The target was the class Ib ribonucleotide reductase protein NrdI from Mycoplasmatota.

Target sequence: MLIVYDSLTGQTKRFASNLGFPSVHIKLYEYTHDKPILLVTRSINFGDIPQTTKTFLDQYHNLVVGVAVSGNKNWGENFGKAGEKIEALYQIPLILKFEGSGFISDRLLVKDWLIKKIGKEE

Starting nanobody, numbered sequentially along the chain: QLQLVESGGGLVQAGGSMRLSCAASRNIEFSNMGWHRQAPGKQRELVAKIADGGTSYADSVKGRFTISRDNTKNTVYLQMNSLKVEDTAVYYCAALSFRSLRFYWGQGTQVTVSS

Co-folded model of the target and the binder:
Amino acid sequence: MLIVYDSLTGQTKRFASNLGFPSVHIKLYEYTHDKPILLVTRSINFGDIPQTTKTFLDQYHNLVVGVAVSGNKNWGENFGKAGEKIEALYQIPLILKFEGSGFISDRLLVKDWLIKKIGKEE
Amino acid sequence: QLQLVESGGGLVQAGGSMRLSCAASRNIEFSNMGWHRQAPGKQRELVAKIADGGTSYADSVKGRFTISRDNTKNTVYLQMNSLKVEDTAVYYCAALSFRSLRFYWGQGTQVTVSS
């Protein structure tokens, strides 16, 4: 699995780099047909999808198995809303919303999500 | 190891219909399954996918193609209606495995649409 991250300030990069898989910046991604992608992206403008993320998903959403999105809890109902929009537009599961570079507990939620998917496969 | 075998391809006239089948070597009820296609000189592209949460389609086939699965037969289908010459390609079945963190692919089946 490859972590593809869309990061402006380094925060989503730090979350992606600590998930325990190889990671790459979204602008440096090179297509492969057999490697699933976990997308780590950010929300902009109170819940919008960044254009760099949208351009990537328009091309490669078939390989994206889940998305984690950063947000700001001060946005209330708009906290991490880009993740909900991605789920609706591309049928990609929203794994979690996190703040900043995330906590250890946020990364454990990603791990738990993967374990549940493995369990259903059997 | 997951094995996928496609069948049902062949020659069809434009406007015709065809159904592709993909037999899986194990239970696929909760698996992310999909059909992709590759025309000569082009990259492999998603046509349709089916997962626990539903189905999705490429814009170029929406309304004409339907993905479905029969979990009792471990088989995924692609019903293709109103076929066009541009639908000519090798069609590949794909499955995501979370256990191995890989996509698995069948060997492909040729679909040729003549005008």
């Amino acid at each position: 699995m490859l972590i593809v991250y869309d990061s402006l300030t380094g925060q989503t990069k730090r979350f992606a780099s600590n998930l325990g898989f190889p990671s790459v910046h979204i602008k440096l991604y090179e297509y492969t047909h057999d490697k699933p992608i976990l997308l780590v992206t950010r929300s902009i403008n109170f819940g919008d999808i960044p254009q760099t993320t949208k351009t990537f998903l328009d091309q490669y959403h078939n390989l994206v198995v889940g998305v984690a999105v950063s947000g700001n809890k001060n946005w209330g109902e708009n906290f991490g809303k880009a993740g909900e929009k991605i789920e609706a537009l591309y049928q990609i599961p929203l794994i979690l919303k996190f703040e900043g570079s995330g906590f250890i507990s946020d990364r454990l939620l990603v791990k738990d999500w993967l374990i549940k998917k493995i369990g259903k496969e059997e | 190891q997951l094995q996928l075998v496609e069948s049902g391809g062949g020659l069809v006239q434009a406007g015709g219909s065809m159904r592709l089948s993909c037999a899986a070597s194990r239970n696929i009820e909760f698996s992310n399954m999909g059909w992709h296609r590759q025309a000569p000189g082009k990259q492999r592209e998603l046509v349709a996918k089916i997962a626990d949460g539903g189905t999705s389609y490429a814009d170029s086939v929406k309304g004409r193609f339907t993905i479905s699965r029969d979990n009792t037969k471990n088989t995924v289908y692609l019903q293709m209606n109103s076929l066009k010459v541009e639908d000519t390609a090798v069609y590949y079945c794909a499955a995501l495995s979370f256990r191995s963190l890989r996509f698995y692919w069948g060997q492909g089946t040729q679909v040729t649409v003549s005008s």

All structures, and every verdict on whether a swap helped, hurt or preserved binding, were computed rather than measured.

The first mutant carried p.Arg99Phe in the binder's CDR3 loop. Arg99 had rested against the target's Ile118, formed a salt bridge with Glu122 and made a backbone hydrogen bond to Glu121. The swap was judged a likely setback, and a large one, so the starting design remained the template. The mutant could not be placed reliably on the target. A bulky, uncharged ring may have been a poor partner for these two glutamates.

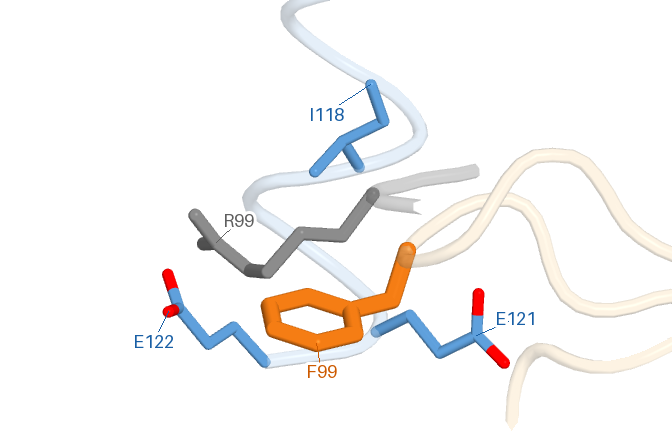
The p.Arg99Phe swap, with the old side chain in gray, the new one in orange, and target residues Ile118, Glu121 and Glu122 in blue. Throughout, dashed lines are the polar contacts of just the one model drawn; the text counts only contacts that most of the models share.

In p.Arg99Asn, an amide replaced the same arginine beside the target's Ile118, Glu121 and Glu122. When it was modeled, the complex was essentially unaffected, and the template was retained. Asn99 kept the backbone bond to Glu121 and lay against both glutamates. Elsewhere, binder His36 met target Asn62, while binder Phe98 lost touch with target Val65. The salt bridge therefore seemed dispensable, at least with a small polar replacement.

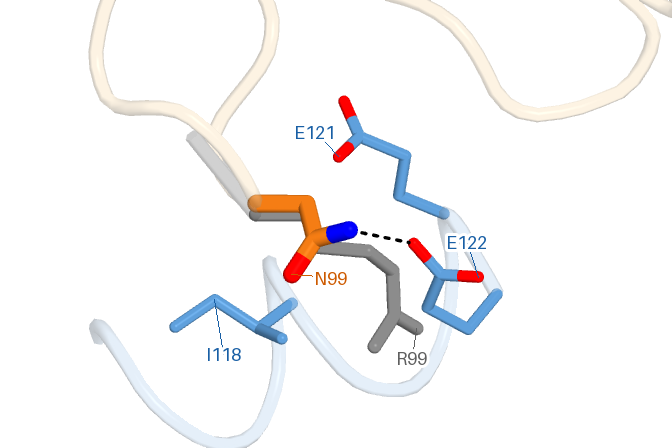
The p.Arg99Asn swap beside target residues Ile118, Glu121 and Glu122.

Another CDR3 mutant combined p.Arg102Asn and p.Phe103Lys. Arg102 had only grazed the target's Asp34 and Pro36, whereas Phe103 had nestled against Asp34, Lys35, Pro36 and Leu63, its backbone hydrogen-bonded to that of Asp34. Relative to the template, the pair greatly weakened the predicted association. No dependable binding arrangement emerged. Placing a charge against the nonpolar Pro36 and Leu63 was a plausible cost, though the effects of the two swaps could not be separated.

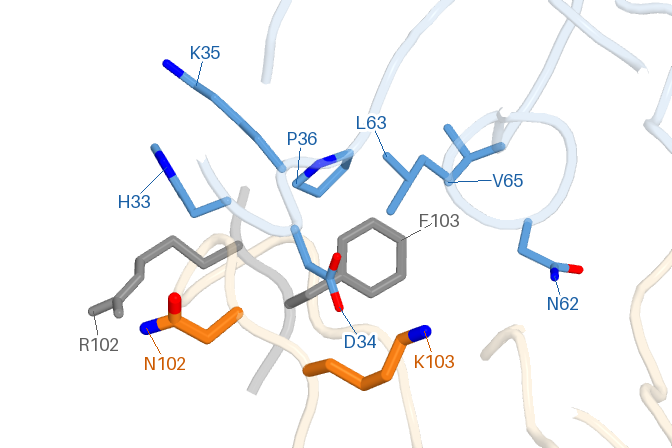
The p.Arg102Asn and p.Phe103Lys swaps near target residues Asp34, Lys35, Pro36 and Leu63.

On its own, p.Phe103Ser removed the ring that had covered the target's Asp34, Lys35, Pro36 and Leu63. This was predicted to be a major setback. The new contacts were too uncertain to describe. Serine could in principle make the same backbone bond, so the loss suggested that the large nonpolar side chain helped hold this part of CDR3 in place.

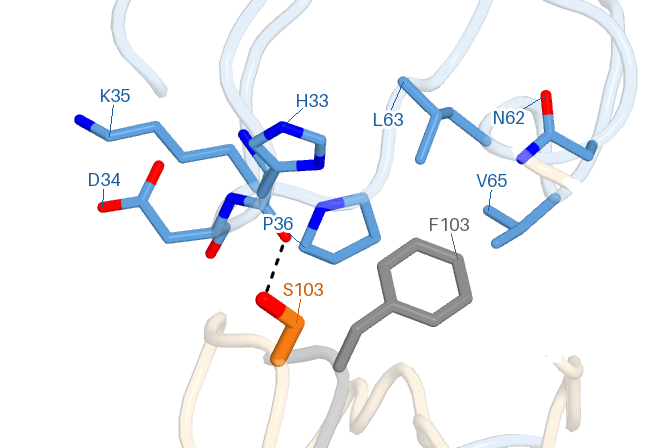
The p.Phe103Ser swap with target residues Asp34, Lys35, Pro36 and Leu63.

The CDR3 swap p.Phe98His altered a residue lodged among the target's Val65, Trp113, Leu114, Lys117 and Ile118, with a backbone hydrogen bond to Glu121. In the model, the complex was severely destabilized, and the binder found no convincing position. Histidine is also a flat ring, but it is smaller and more polar, which probably suited this largely hydrophobic helical surface poorly.

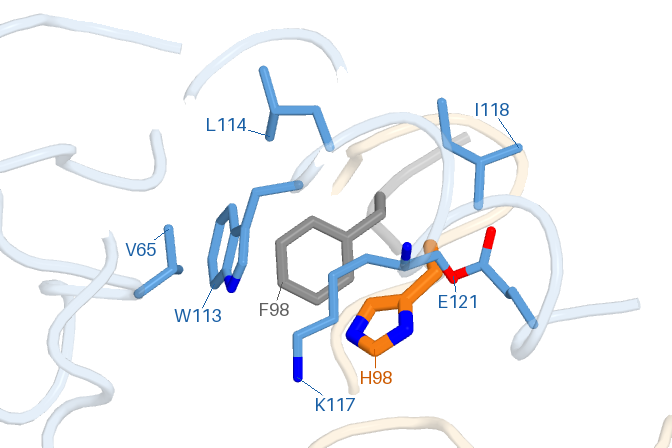
The p.Phe98His mutant laid onto the template's pose, with target residues Val65, Trp113, Leu114, Lys117 and Ile118.

The next mutant paired p.Ser56Tyr in CDR2 with p.Phe103Trp in CDR3. Ser56 had touched the target's Gln91, and Phe103 had occupied the patch around Pro36 and Leu63. Compared with the template, the pair strengthened the computed association, and both swaps were carried forward. Tyr56 leaned on target His61 and hydrogen-bonded to it. Trp103 kept the backbone bond to target Asp34, exchanged contact with Lys35 for Asn62, and added a hydrogen bond to the backbone of Leu63. Binder His36 also reached target Asn62. Each new ring offered more surface along with a polar group, so either or both could have supplied the gain.

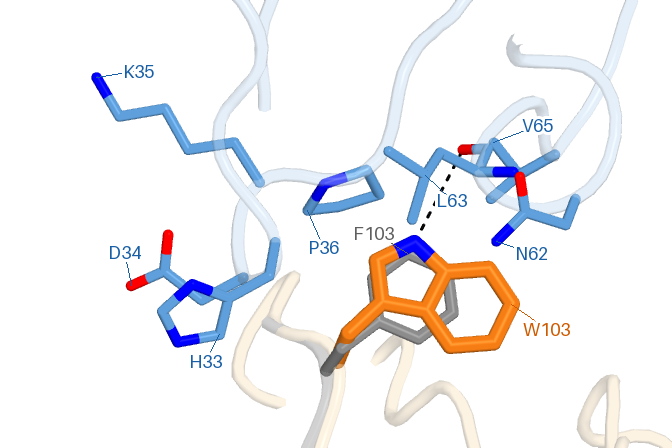
The p.Phe103Trp swap among target residues Asp34, Pro36, Asn62 and Leu63.

On this new template, p.Lys49Arg in CDR2 was tried with p.Leu96Phe in CDR3. Lys49 had hydrogen-bonded to the backbone of target Tyr90 and touched Gln91, while Leu96 had sat against target Pro36 and Val65. The combination was likely a serious setback. Modeling gave no trustworthy picture of the complex. Both swaps kept the general chemistry while adding bulk, so crowding at either site was a possible cause.

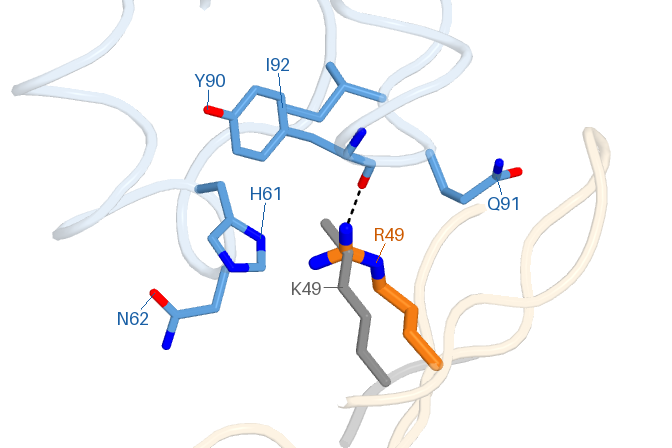
The p.Lys49Arg swap near target residues His61, Tyr90 and Gln91.

With p.Gly53Asp, an acidic side chain was added at a CDR2 position that had only brushed the target's Gln91. When the swap was modeled, the stability of the complex hardly changed, and it was not adopted. Asp53 made only glancing contact with target Pro93, and binder Lys49 lost its hydrogen bond to the backbone of target Tyr90. Position 53 appeared too peripheral for the aspartate to matter much.

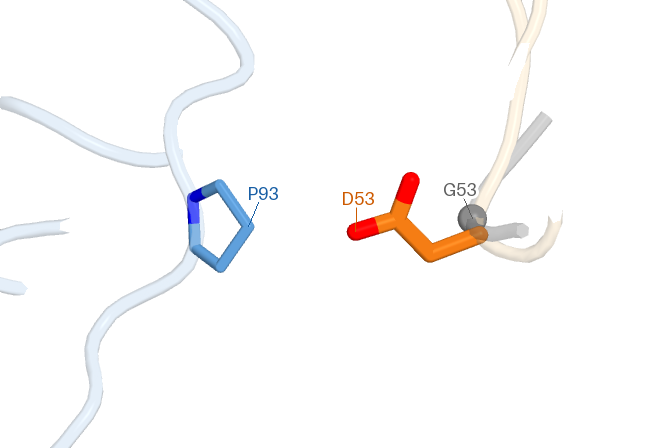
The p.Gly53Asp swap near target Pro93, with the template laid onto the mutant's pose.

A further mutant joined p.Tyr56Arg to p.Phe98Leu. Tyr56 had engaged the target's His61, and Phe98 had contacted Val65 and the helix bearing Trp113, Leu114, Lys117 and Ile118. Relative to the template, the predicted association was much weaker. Arg56 still bonded to target His61, and it added contacts with Tyr90 and Gln91 and a hydrogen bond to the backbone of Leu89. Leu98, however, no longer reached target Trp113 or Leu114. Elsewhere in the binder, Asn27 and Asn32 gained hydrogen bonds, while Phe30, His36 and Leu101 lost contacts. The new polar bonds may have failed to offset poorer hydrophobic packing, although neither swap was tested alone.

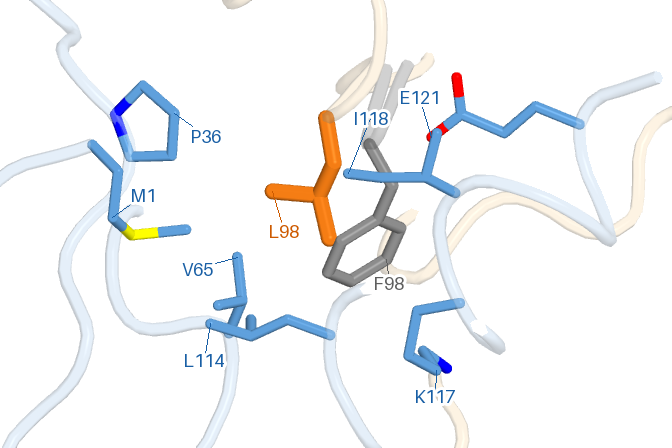
The p.Phe98Leu swap with target residues Val65, Leu114, Lys117 and Ile118.

Two CDR3 arginines were replaced together in p.Arg99Tyr and p.Arg102Leu. In this template, Arg99 had made just its backbone bond to target Glu121, and Arg102 had skimmed target Asp34 and Pro36. The prediction marked the pair as a large setback and left the binder's placement unresolved. Both swaps removed positive charge near acidic target residues, which might have contributed, but the blame could not be assigned to either one.

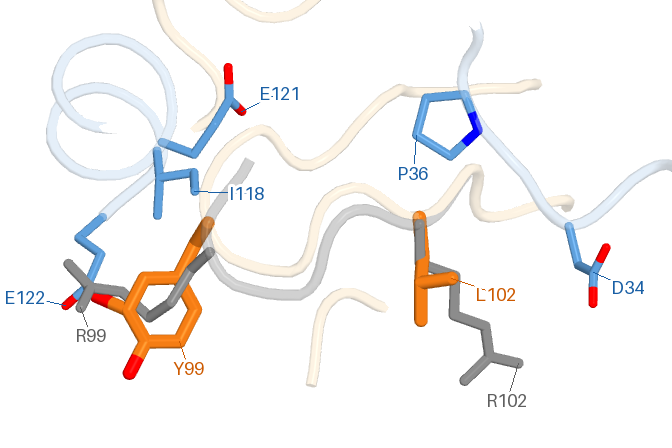
The p.Arg99Tyr and p.Arg102Leu swaps with target residues Asp34, Pro36, Glu121 and Glu122.

The single swap p.Arg99Trp again changed the residue whose backbone bonded to the target's Glu121. Once it was modeled, the complex was strongly destabilized, with no clear bound geometry. Since asparagine had been tolerated here, lost charge alone was an unlikely explanation. Every mutant with an aromatic residue at position 99 had fared badly, suggesting that a large ring disturbed the loop or its fit against the target's acidic tail.

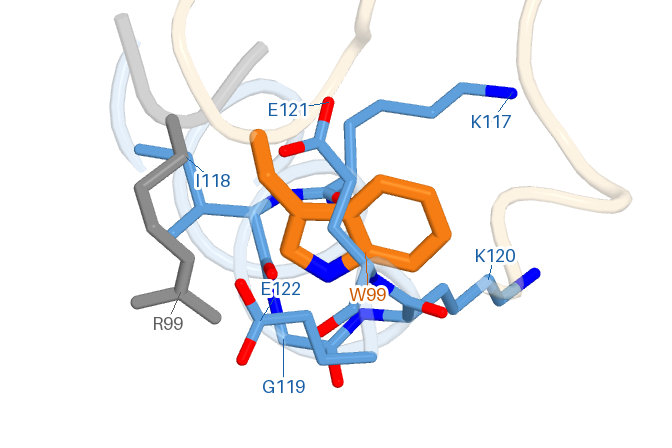
The p.Arg99Trp mutant laid onto the template's pose, beside target residues Ile118, Glu121 and Glu122.

In p.Trp103Met, a flexible chain replaced the indole that had touched the target's Asp34, Pro36, Asn62 and Leu63 and bonded to the Leu63 backbone. Against the template, the swap sharply weakened the computed association. No contacts could be assigned with confidence. Hydrophobic character alone was apparently insufficient, and the site seemed to favor the broad, flat face shared by phenylalanine and tryptophan.

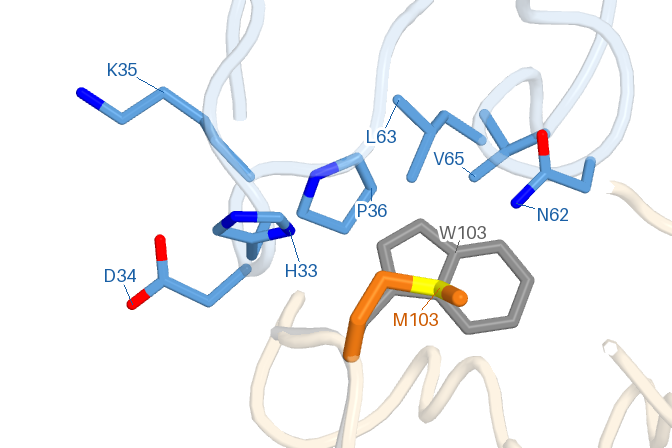
The p.Trp103Met swap among target residues Asp34, Pro36, Asn62 and Leu63.

Methionine was also tried in p.Phe98Met, replacing the ring set against the target's Val65, Trp113, Leu114, Lys117 and Ile118. This was likely a severe setback, and the model settled on no reliable complex. Taken with the histidine mutant, the result implied that position 98 needed both the shape and the nonpolar character of phenylalanine.

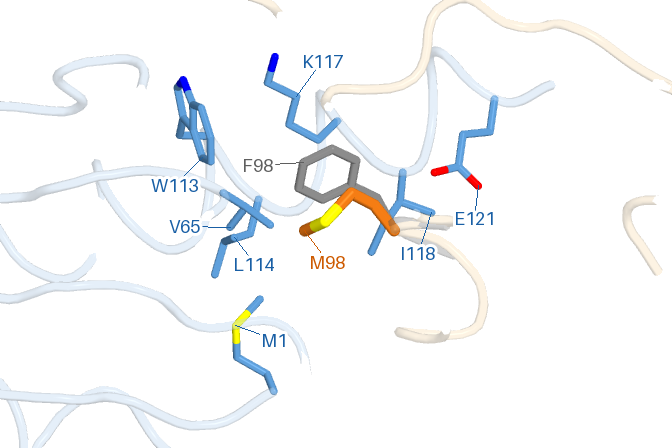
The p.Phe98Met swap with target residues Val65, Trp113, Leu114, Lys117 and Ile118.

In CDR1, p.Asn32Pro changed a residue that had made only marginal contact with the target's Val65. When it was modeled, the complex was stabilized, and this mutant became the template. Pro32 had no persistent contact with the target, so contacts did not explain the gain. Proline restricts backbone motion and may have helped hold the loop in a useful shape.

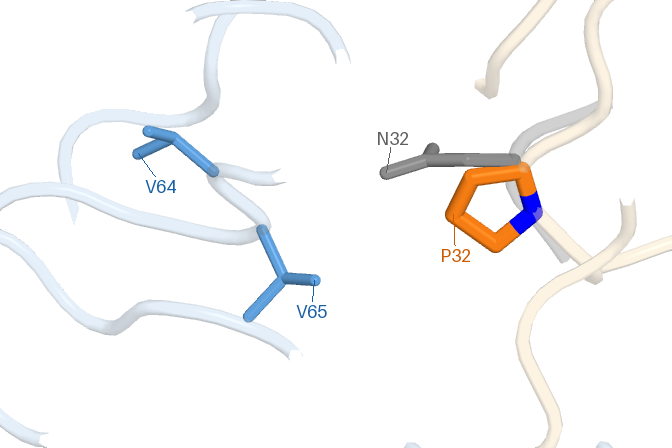
The p.Asn32Pro swap near target residues Val64 and Val65.

The swap p.Arg102Glu reversed the charge of a residue that now lay against the target's Asp34. Relative to the new template, it greatly weakened the predicted association. Glu102 scarcely reached target Pro36. Binder Trp103 lost its hydrogen bonds to the backbones of target Asp34 and Leu63, and binder Trp105 lost its bond to the backbone of target His33. Repulsion from Asp34 probably displaced this whole stretch of the binder.

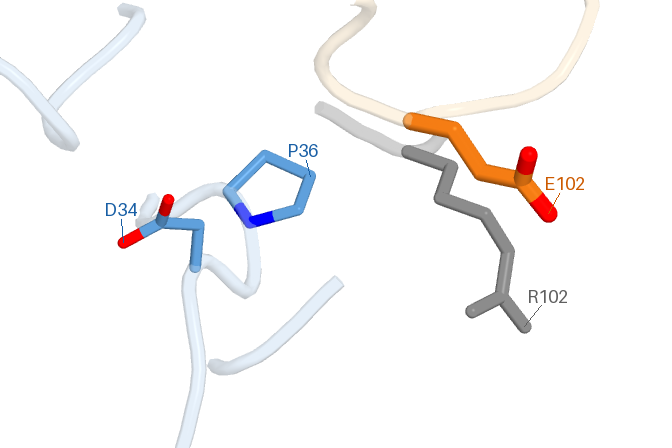
The p.Arg102Glu swap beside target residues Asp34 and Pro36.

Next, p.Phe98Lys was combined with p.Trp103His. Phe98 had been seated against the target's Trp113, Lys117 and Ile118, and Trp103 against its Asp34, Pro36 and Leu63. The pair was computed to be a major setback, and no credible docking was found. Both aromatic anchors had given way to more polar residues, which presumably cost hydrophobic packing, though the share of each was unknown.

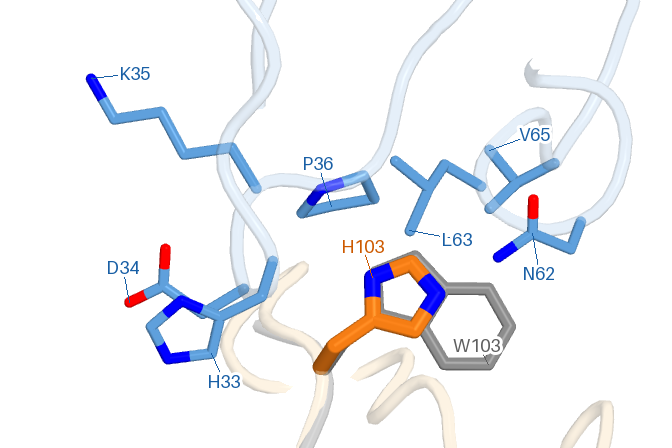
The p.Trp103His swap, with the mutant laid onto the template's pose, near target residues Asp34, Pro36 and Leu63.

In CDR2, p.Gly54Arg put a long, positive side chain where glycine had lain just within reach of the target's Gln91. Modeling showed a more stable complex, and the swap joined the template. Arg54 lay along target Glu87 and formed a salt bridge with it, while binder Arg99 gained packing against target Glu121. The benefit probably came from reaching a complementary charge that glycine could not.

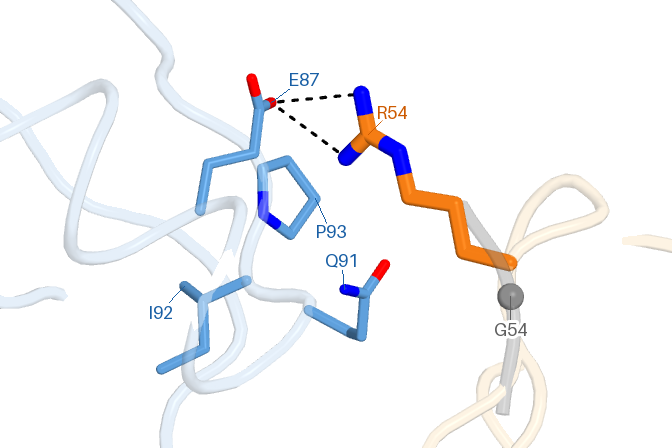
The p.Gly54Arg swap with target residues Glu87, Gln91, Ile92 and Pro93.

The swap p.Tyr56Val shortened a residue that by now contacted the target's His61, Tyr90 and Gln91 and hydrogen-bonded to His61. Compared with the template, the predicted association was far weaker, so tyrosine stayed. Val56 touched only Gln91, and binder Arg54 lost its packing against target Glu87. Valine seemed too short to span this patch and had no hydroxyl to offer His61.

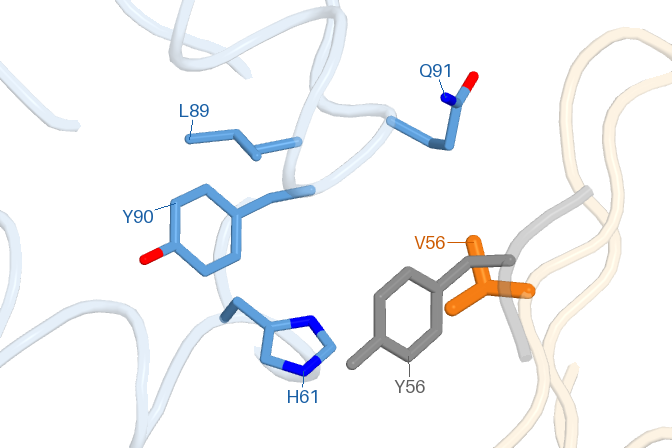
The p.Tyr56Val swap near target residues His61, Tyr90 and Gln91.

The best design overall carried p.Asn32Pro, p.Gly54Arg, p.Ser56Tyr and p.Phe103Trp. It was predicted to bind far better than the starting nanobody, and its interface was modeled with confidence.

Its sequence was: QLQLVESGGGLVQAGGSMRLSCAASRNIEFSPMGWHRQAPGKQRELVAKIADGRTYYADSVKGRFTISRDNTKNTVYLQMNSLKVEDTAVYYCAALSFRSLRWYWGQGTQVTVSS

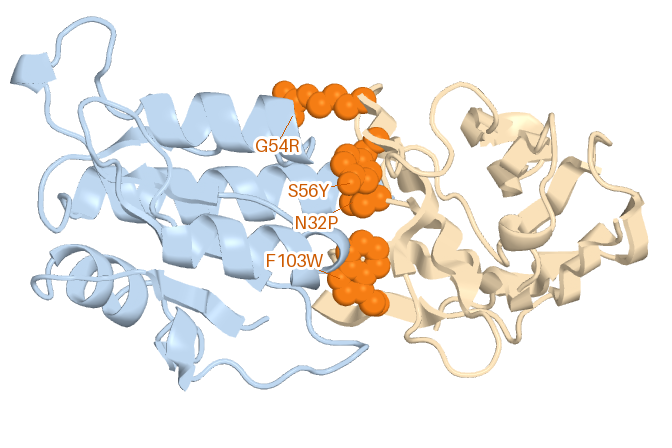
The whole final complex, with the target in pale blue, the binder in pale orange and the side chains that differ from the start as orange spheres.

Taken together, the predictions favored a binder with two aromatic anchors in CDR3. Position 98 preferred phenylalanine against the target's Trp113, Lys117 and Ile118. Position 103 preferred a broad ring over target Pro36 and Leu63, where tryptophan could also donate a hydrogen bond. Near the target's acidic residues, arginine or asparagine suited position 99, and Arg102 formed a salt bridge with target Asp34 in the final model. In CDR2, the favored design had tyrosine at 56 against target His61, Tyr90 and Gln91, and arginine at 54 paired with target Glu87. Proline at 32 helped without a lasting contact.

The predictions disfavored smaller, more flexible or more polar replacements for either anchor, aromatic rings at 99, a negative charge at 102 and a short nonpolar side chain at 56. They also argued against enlarging the binder's Lys49 and Leu96 together.